Q: Which surface of the target, a bacterial cyclophilin TM1367-like domain-containing protein, does this nanobody cover?

Target: MSVREIQIKIKNIIVDAQLNETKTAEAIWQKLPIKSTVKTWGEEIYFSIPVKEELENPVEVVKLGDLGYWPPGEAFCIFFGKTPVSTNSEIKPASAVTIVGKIKGPLDLFKNIFDGEEIIIDKK

Starting nanobody: QVQLQESGGGLVQAGSSLRLACAATGSTSSISVMGWYRQAPGKQRGMVAIILSSGDTRYADSVKGRFTISRDNAKNTVYLQMNSLKPEDTATYYCHALVLREGGEEAGRYQYWGQGTQVTVSS

Structure prediction before any mutation:
């Protein structure tokens, strides 16, 4: 019903995504557009955002293409594959996250992204 | 801050063994994951083996059954035992630590790297 479509722009890449209806996702939506600088950790991109929220329905296992929020770093997380601590069957974040949405486009586009690149998240 | 110092690299013949060590100093009590990555010329840096604070380990498929990571908690040192070395194991091996800080002004996720130690395996 509520469709909060966003675009994630990094380098020359634009990828569609959707925020869910969590309180954290709503807080993110109200702060768009957000510009930040990425870091990578295995097949996870993360970056700080101007949103301060506590964990909401926390998970320690995520699905491919999930968007997460990690409160200690106030970080938006993009999980496009396995992190170093993942198992054969499960993608695992560094510690518990709130799931705030999912990527709606191809995930392979994120594999060529490196530390220090600028990222913009905006409403579609 | 965490400082990482690698040792144990060298030039060896295929089939040989080496043992790498990585000593951690500084604020080591907050280290969540330690491990080894490697980078050969013309390739991206890749995970070799890691050990979590729980003691759980993970390995790259290319090294399973040949390499073993272990930890000496008293020395804040992790080891990589590398058996049955092959020329394709030739790389610079880097120690890596992940630190998670949950609260305070320094909350966040921090990654630390050693300077690297060369392992060269000749045929």
């Amino acid at each position: 019903m509520s469709v909060r479509e966003i675009q994630i722009k990094i380098k020359n890449i634009i990828v569609d995504a959707q925020l869910n209806e969590t309180k954290t996702a709503e807080a993110i939506w109200q702060k768009l557009p957000i510009k930040s600088t990425v870091k990578t950790w295995g097949e996870e991109i993360y970056f700080s955002i101007p949103v301060k929220e506590e964990l909401e329905n926390p998970v320690e296992v995520v699905k491919l293409g999930d968007l997460g929020y990690w409160p200690p770093g106030e970080a938006f997380c993009i999980f496009f594959g396995k992190t170093p601590v993942s198992t054969n069957s499960e993608i695992k974040p560094a510690s518990a996250v709130t799931i705030v949405g999912k990527i709606k486009g191809p995930l392979d586009l994120f594999k060529n992204i490196f530390d220090g690149e600028e990222i913009i998240i905006d409403k579609k | 801050q965490v400082q990482l110092q690698e040792s144990g690299g060298g030039l060896v013949q295929a089939g040989s063994s080496l043992r790498l060590a990585c000593a951690a100093t500084g604020s080591t009590s907050s280290i969540s994951v330690m491990g080894w990555y490697r980078q050969a010329p013309g390739k991206q840096r890749g995970m070799v083996a890691i050990i979590l604070s729980s003691g759980d380990t993970r390995y790259a498929d290319s090294v399973k059954g040949r390499f073993t990571i272990s930890r000496d908690n008293a020395k804040n040192t992790v080891y990589l035992q590398m058996n049955s070395l092959k020329p394709e194991d030739t790389a610079t091996y880097y120690c890596h630590a992940l630190v998670l800080r949950e609260g305070g002004e320094e909350a966040g996720r921090y990654q630390y790297w050693g300077q690297g130690t060369q392992v060269t395996v000749s045929s």

A: The binder's CDR3 lies across the target's aromatic Trp41, Tyr46 and Trp70, near acidic Glu44 and Glu74, while CDR1 and CDR2 meet the target's Pro84 to Ser86 loop. Numbering is sequential along each chain, not an antibody scheme. All structures and binding effects here are computed, not measured.

Q: The first trial changes the binder's arginine 58 to leucine and glycine 108 to serine. Arg58 hydrogen-bonds to the target's Ser86 backbone, near like-charged Lys92; Gly108 grazes the target's Trp70, Pro72 and Gly73. Your verdict: help, hindrance or neither?

A: A large predicted hindrance, with no reliable pose. Leucine cannot make that hydrogen bond and serine may crowd the target, but either could be responsible.

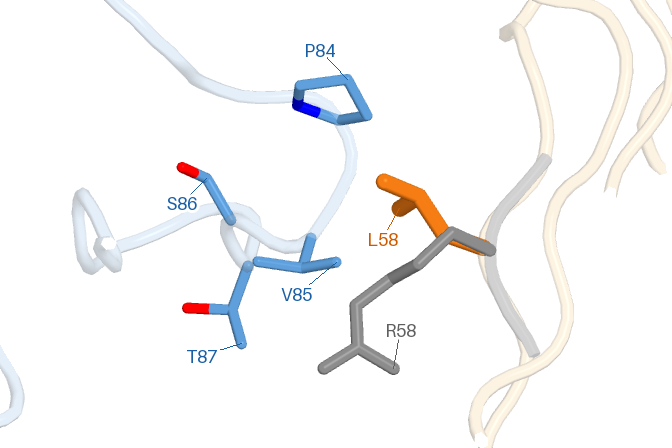
Arginine 58 to leucine, laid onto the earlier pose by the target's Val85 and Ser86, with the old side chain gray, the new orange and target residues blue. Only one of the repeated predictions is pictured each time, with dashes for its possible hydrogen bonds; some don't hold up in repeat predictions, and the text doesn't count them.

Q: Weaker or stronger: the binder with isoleucine 50 to leucine and leucine 98 to isoleucine? Ile50 rests on the target's Pro84 and Val85, Leu98 on its Trp41.

A: Much weaker, as predicted, and the placement becomes uncertain. Both mutations only move a branch, so shape may matter at one site or both.

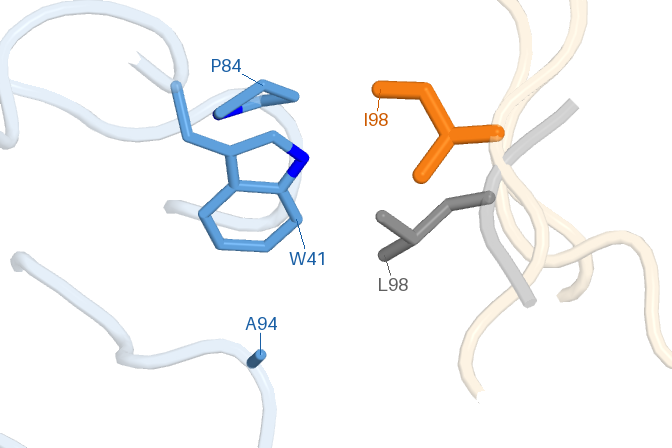
Leucine 98 to isoleucine, with the target's Trp41, Pro84 and Ala94.

Q: Give me a call on glycine 103 to serine with alanine 107 to arginine: keep, cut or indifferent? Gly103 has no steady contact; Ala107 touches the target's Pro72.

A: Keep; predicted binding improves, and this becomes the incumbent, the best design so far. Arg107 still touches Pro72, hydrogen-bonds to the target's Pro71 backbone and forms a salt bridge with its Glu74. Ser103 makes no steady contact, and the binder's Val33 leaves the target's Val85. Arginine's reach and charge plausibly help, though this trial cannot separate the mutations.

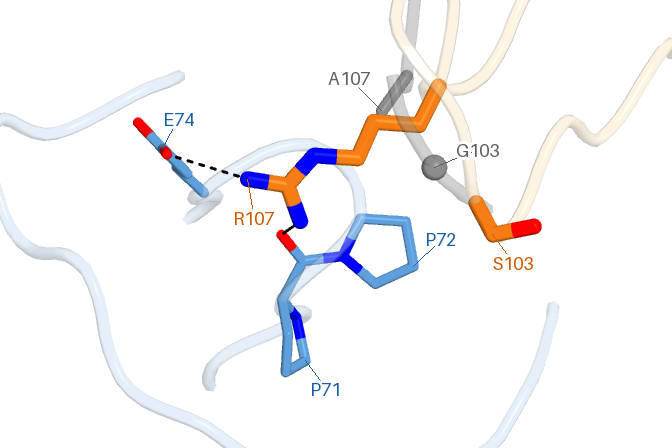
Alanine 107 to arginine and glycine 103 to serine, with the target's Pro71, Pro72 and Glu74.

Q: Is the variant with glycine 108 to leucine and arginine 109 to histidine worse than the incumbent? Gly108 skims the target's Trp70, Pro72 and Gly73; Arg109 salt-bridges the target's Glu44 and lies against Tyr46, Trp70 and Ala94.

A: Yes, it is predicted to be far worse, with no dependable pose. Shorter, mostly neutral histidine probably cannot maintain the salt bridge, and leucine may not fit.

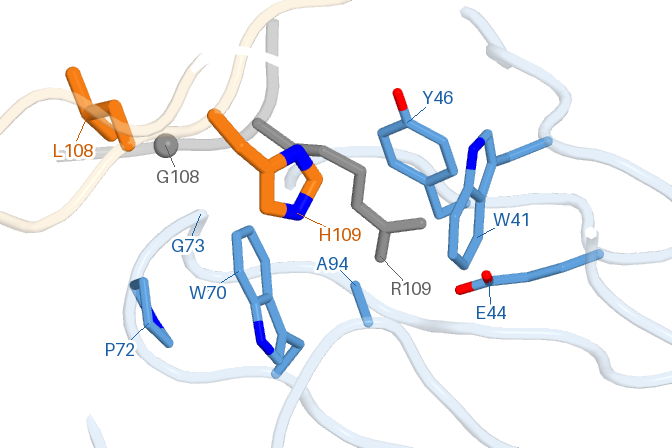
Arginine 109 to histidine and glycine 108 to leucine, laid onto the earlier pose near the target's Glu44, Trp70 and Pro72.

Q: Does leucine 100 to glycine with arginine 109 to glutamine do anything to binding? Leu100 shares the target's Trp70 and Ala94 with Arg109, the partner of its Glu44.

A: Yes, it greatly weakens predicted binding, leaving the docking unresolved. Losing a hydrophobic side chain, a charge, or both could explain it.

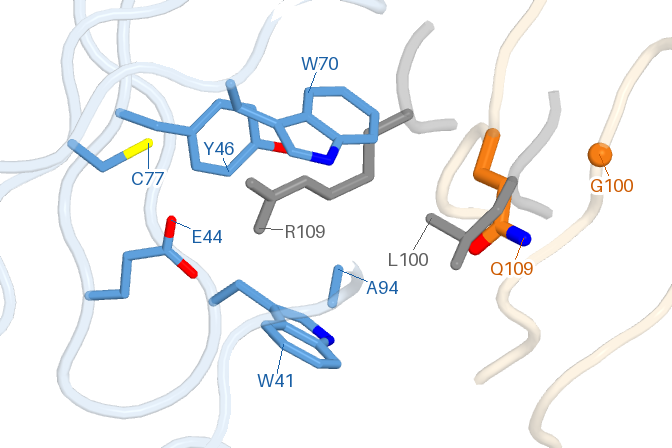
Arginine 109 to glutamine and leucine 100 to glycine, laid onto the earlier pose near the target's Glu44, Trp70 and Ala94.

Q: Help, hindrance or neither: isoleucine 50 to valine with glycine 108 to alanine? Ile50 touches the target's Val85; Gly108 brushes its Trp70, Pro72 and Gly73.

A: A severe predicted hindrance, without a trustworthy pose. Valine may fall short of Val85, or position 108 may need glycine's smallness and flexibility.

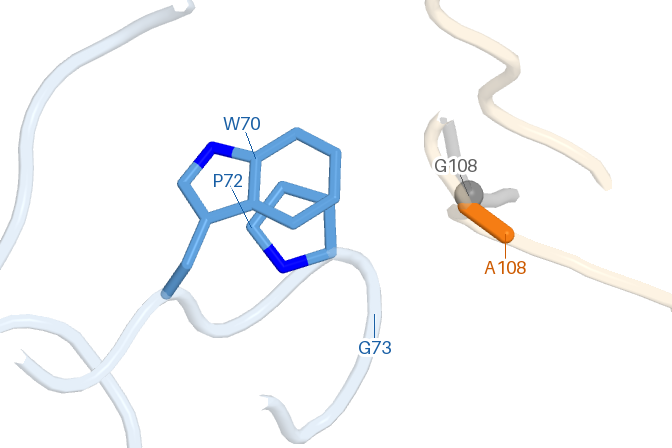
Glycine 108 to alanine, with the target's Trp70, Pro72 and Gly73.

Q: Weaker or stronger with arginine 107 to glutamine alone? Arg107 engages the target's Pro71 backbone, Pro72 and Glu74.

A: Much weaker in the prediction. Gln107 retains only the Pro72 contact, suggesting that arginine's salt bridge and hydrogen bond supply what packing alone cannot.

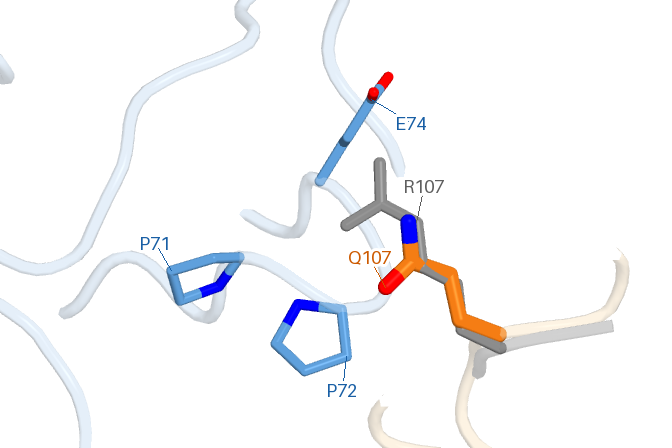
Arginine 107 to glutamine, with the target's Pro71, Pro72 and Glu74.

Q: Keep, cut or indifferent on aspartate 56 to glutamate? Asp56, in CDR2, has no steady target contact.

A: Keep; modelled binding improves, making this the incumbent. Glu56 has no steady contact either, although the binder's Arg107 gains a hydrogen bond to the target's Pro72 backbone. The contacts do not explain how this mutation produces the gain.

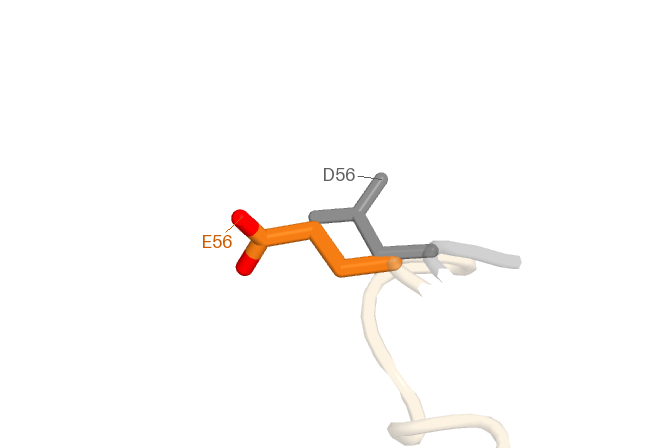
Aspartate 56 to glutamate, with no target residue close enough to draw.

Q: Is the glutamate 106 to aspartate variant worse than the incumbent? Glu106, in CDR3, holds nothing on the target steadily.

A: No, it is predicted to be about equivalent, so the incumbent stays. Asp106 is similarly unengaged, which may explain the tolerance. The binder's Ile50 loses contact with the target's Val85 at no evident cost.

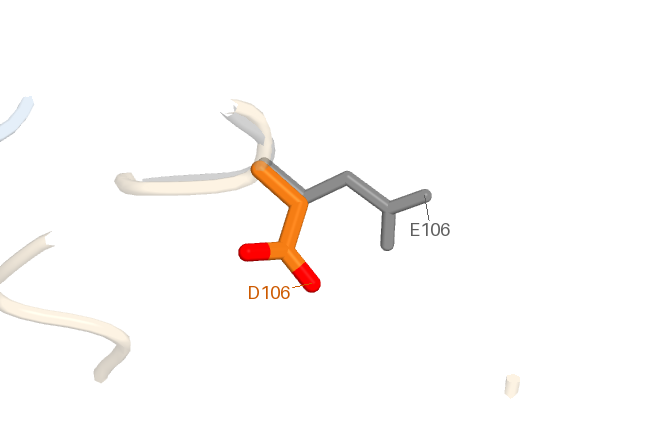
Glutamate 106 to aspartate, with no target residue within drawing range.

Q: Does serine 53 to lysine, together with glutamate 106 to aspartate, do anything? Neither original residue steadily touches the target.

A: Not really; the prediction is about neutral, and neither is adopted. Both replacements stay unengaged, so the added charge apparently finds no partner. Ile50 again leaves the target's Val85.

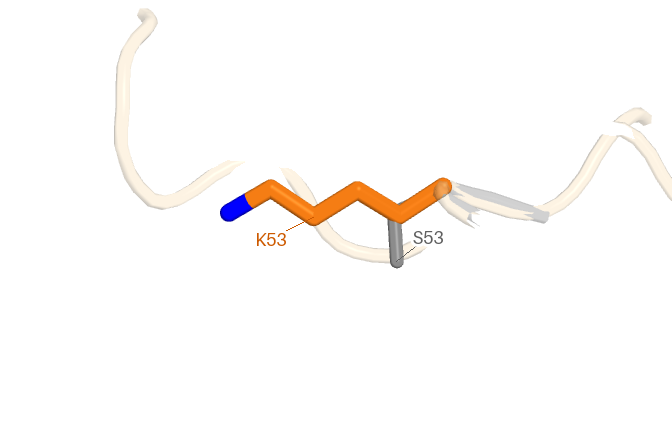
Serine 53 to lysine, with no target residue near enough to show.

Q: Your verdict on arginine 101 to aspartate with arginine 109 to isoleucine? Arg101 grazes the target's Pro72; Arg109 meets its Glu44, Tyr46 and Trp70.

A: A major computed hindrance, with no settled pose. Isoleucine cannot form the salt bridge, and making CDR3 more negative may also hurt near the target's glutamates.

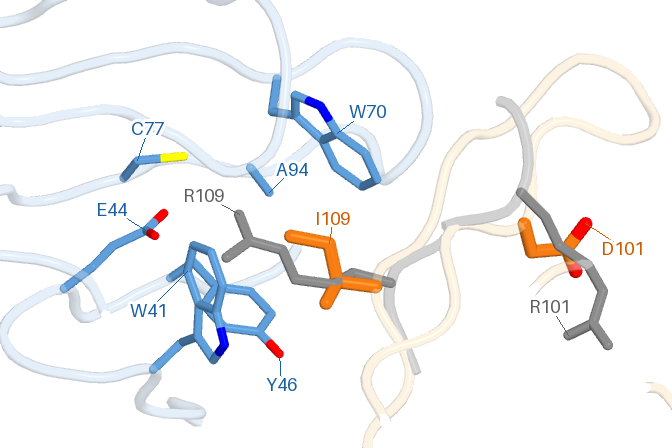
Arginine 109 to isoleucine and arginine 101 to aspartate, laid onto the earlier pose near the target's Glu44, Tyr46 and Trp70.

Q: Weaker or stronger with arginine 58 to glutamine and arginine 109 to lysine? Arg58 hydrogen-bonds to the target's Val85 and Ser86 backbone; Arg109 pairs with its Glu44 beside Tyr46 and Trp70.

A: Far weaker, by prediction, and the placement is unreliable. Glutamine shortens the reach and lysine changes the charged tip; this pairing cannot apportion the loss.

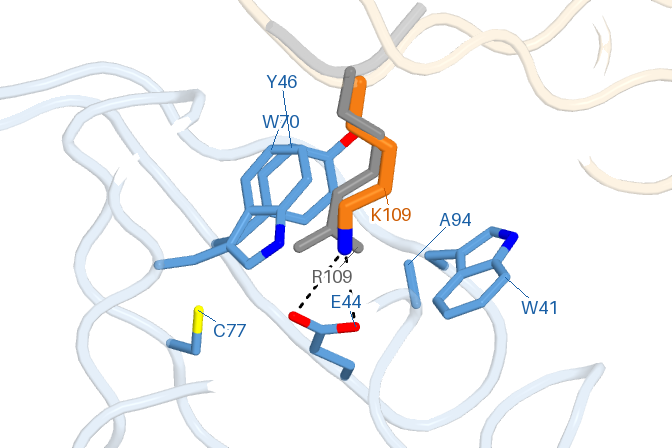
Arginine 109 to lysine, with the target's Glu44, Tyr46 and Trp70.

Q: Your call on leucine 98 to methionine with arginine 107 to glutamate? Leu98 contacts the target's Trp41; Arg107 holds its Pro71, Pro72 and Glu74, near like-charged Lys52.

A: Cut; predicted binding worsens sharply, and no convincing pose emerges. Glu107 would likely repel Glu74, while methionine's share is unknown.

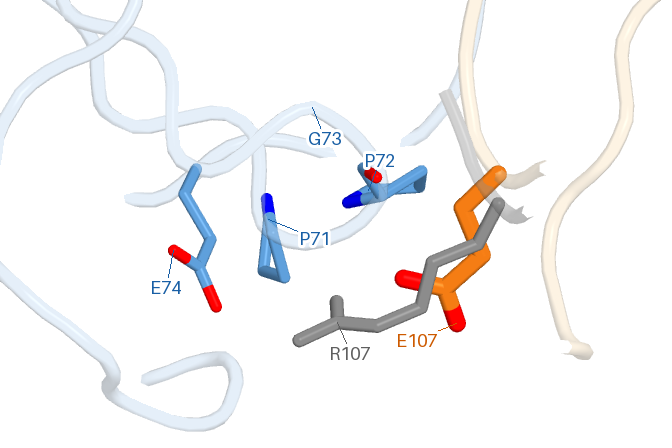
Arginine 107 to glutamate, with the target's Pro71, Pro72 and Glu74.

Q: Is arginine 109 to lysine alone worse than the incumbent? Arg109 bridges to the target's Glu44 and lies against Tyr46 and Trp70.

A: Yes, far worse in the model, with the docking uncertain. Charge alone seems insufficient. Arginine's flat guanidinium group probably suits both the carboxylate and the aromatic rings, consistent with every replacement tried here.

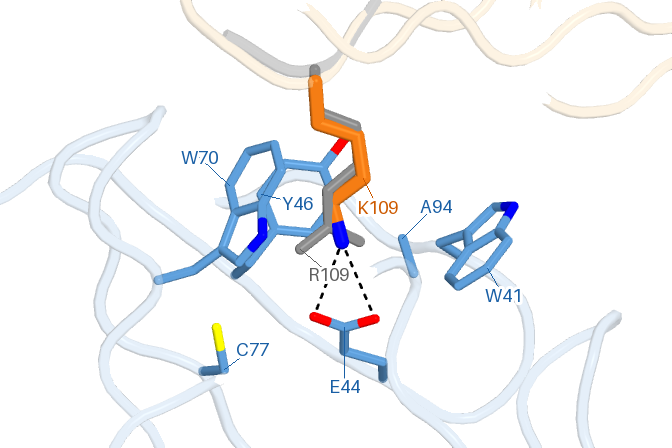
Arginine 109 to lysine, with the target's Trp41, Glu44, Tyr46 and Trp70.

Q: Does arginine 107 to glycine do anything? Arg107 bonds to the target's Pro71 and Pro72 backbone and salt-bridges Glu74.

A: Yes, it greatly weakens predicted binding. Gly107 only brushes Pro72. The binder's Gly108 gains a backbone hydrogen bond with Pro72 and Arg109 touches the target's Ala94, while Leu52 leaves the target's Val85. Those gains apparently cannot replace arginine's polar contacts.

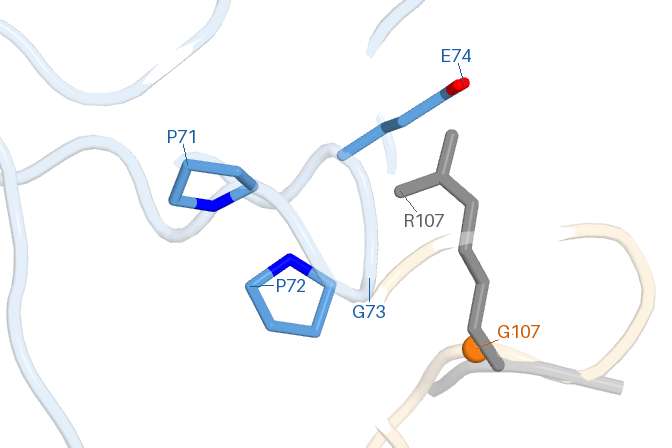
Arginine 107 to glycine, with the target's Pro71, Pro72 and Glu74.

Q: Which design is best overall?

A: The one carrying aspartate 56 to glutamate, glycine 103 to serine and alanine 107 to arginine. Its predicted binding is far better than the start's, with a confidently modelled interface.

Final nanobody: QVQLQESGGGLVQAGSSLRLACAATGSTSSISVMGWYRQAPGKQRGMVAIILSSGETRYADSVKGRFTISRDNAKNTVYLQMNSLKPEDTATYYCHALVLRESGEERGRYQYWGQGTQVTVSS

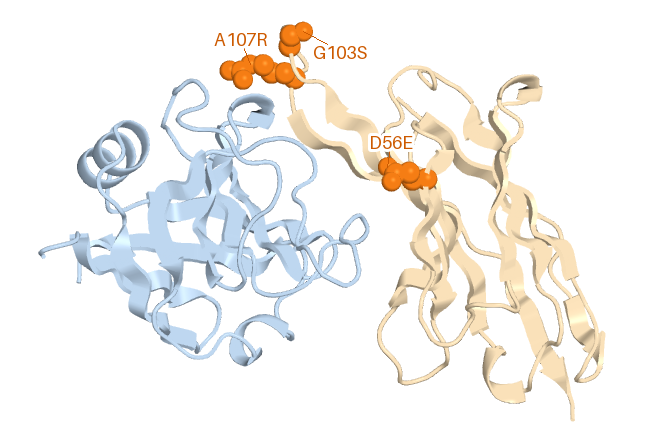
The whole final complex, target pale blue and binder pale orange, with side chains that differ from the start as orange spheres.

Q: What does this target want from a binder?

A: The predictions most clearly favor arginines at binder positions 107 and 109, the first reaching the target's Glu74 and proline backbone, the second meeting Glu44 beside Tyr46 and Trp70. They also favor glutamate at 56, for unclear reasons.

Around these, the binder's Leu98 and Leu100 cover the target's tryptophans, Ile50 and Leu52 pack against its Val85, and Arg58 and Gln111 hydrogen-bond to its backbone. Retaining Ile50, Arg58, Leu98, Leu100 and small Gly108 looks prudent, though each was changed only alongside another mutation. Positions 53 and 106 tolerate the replacements tried. Above all, the predictions argue against shortening, neutralizing or reversing the charge of Arg107, or replacing Arg109, even with lysine.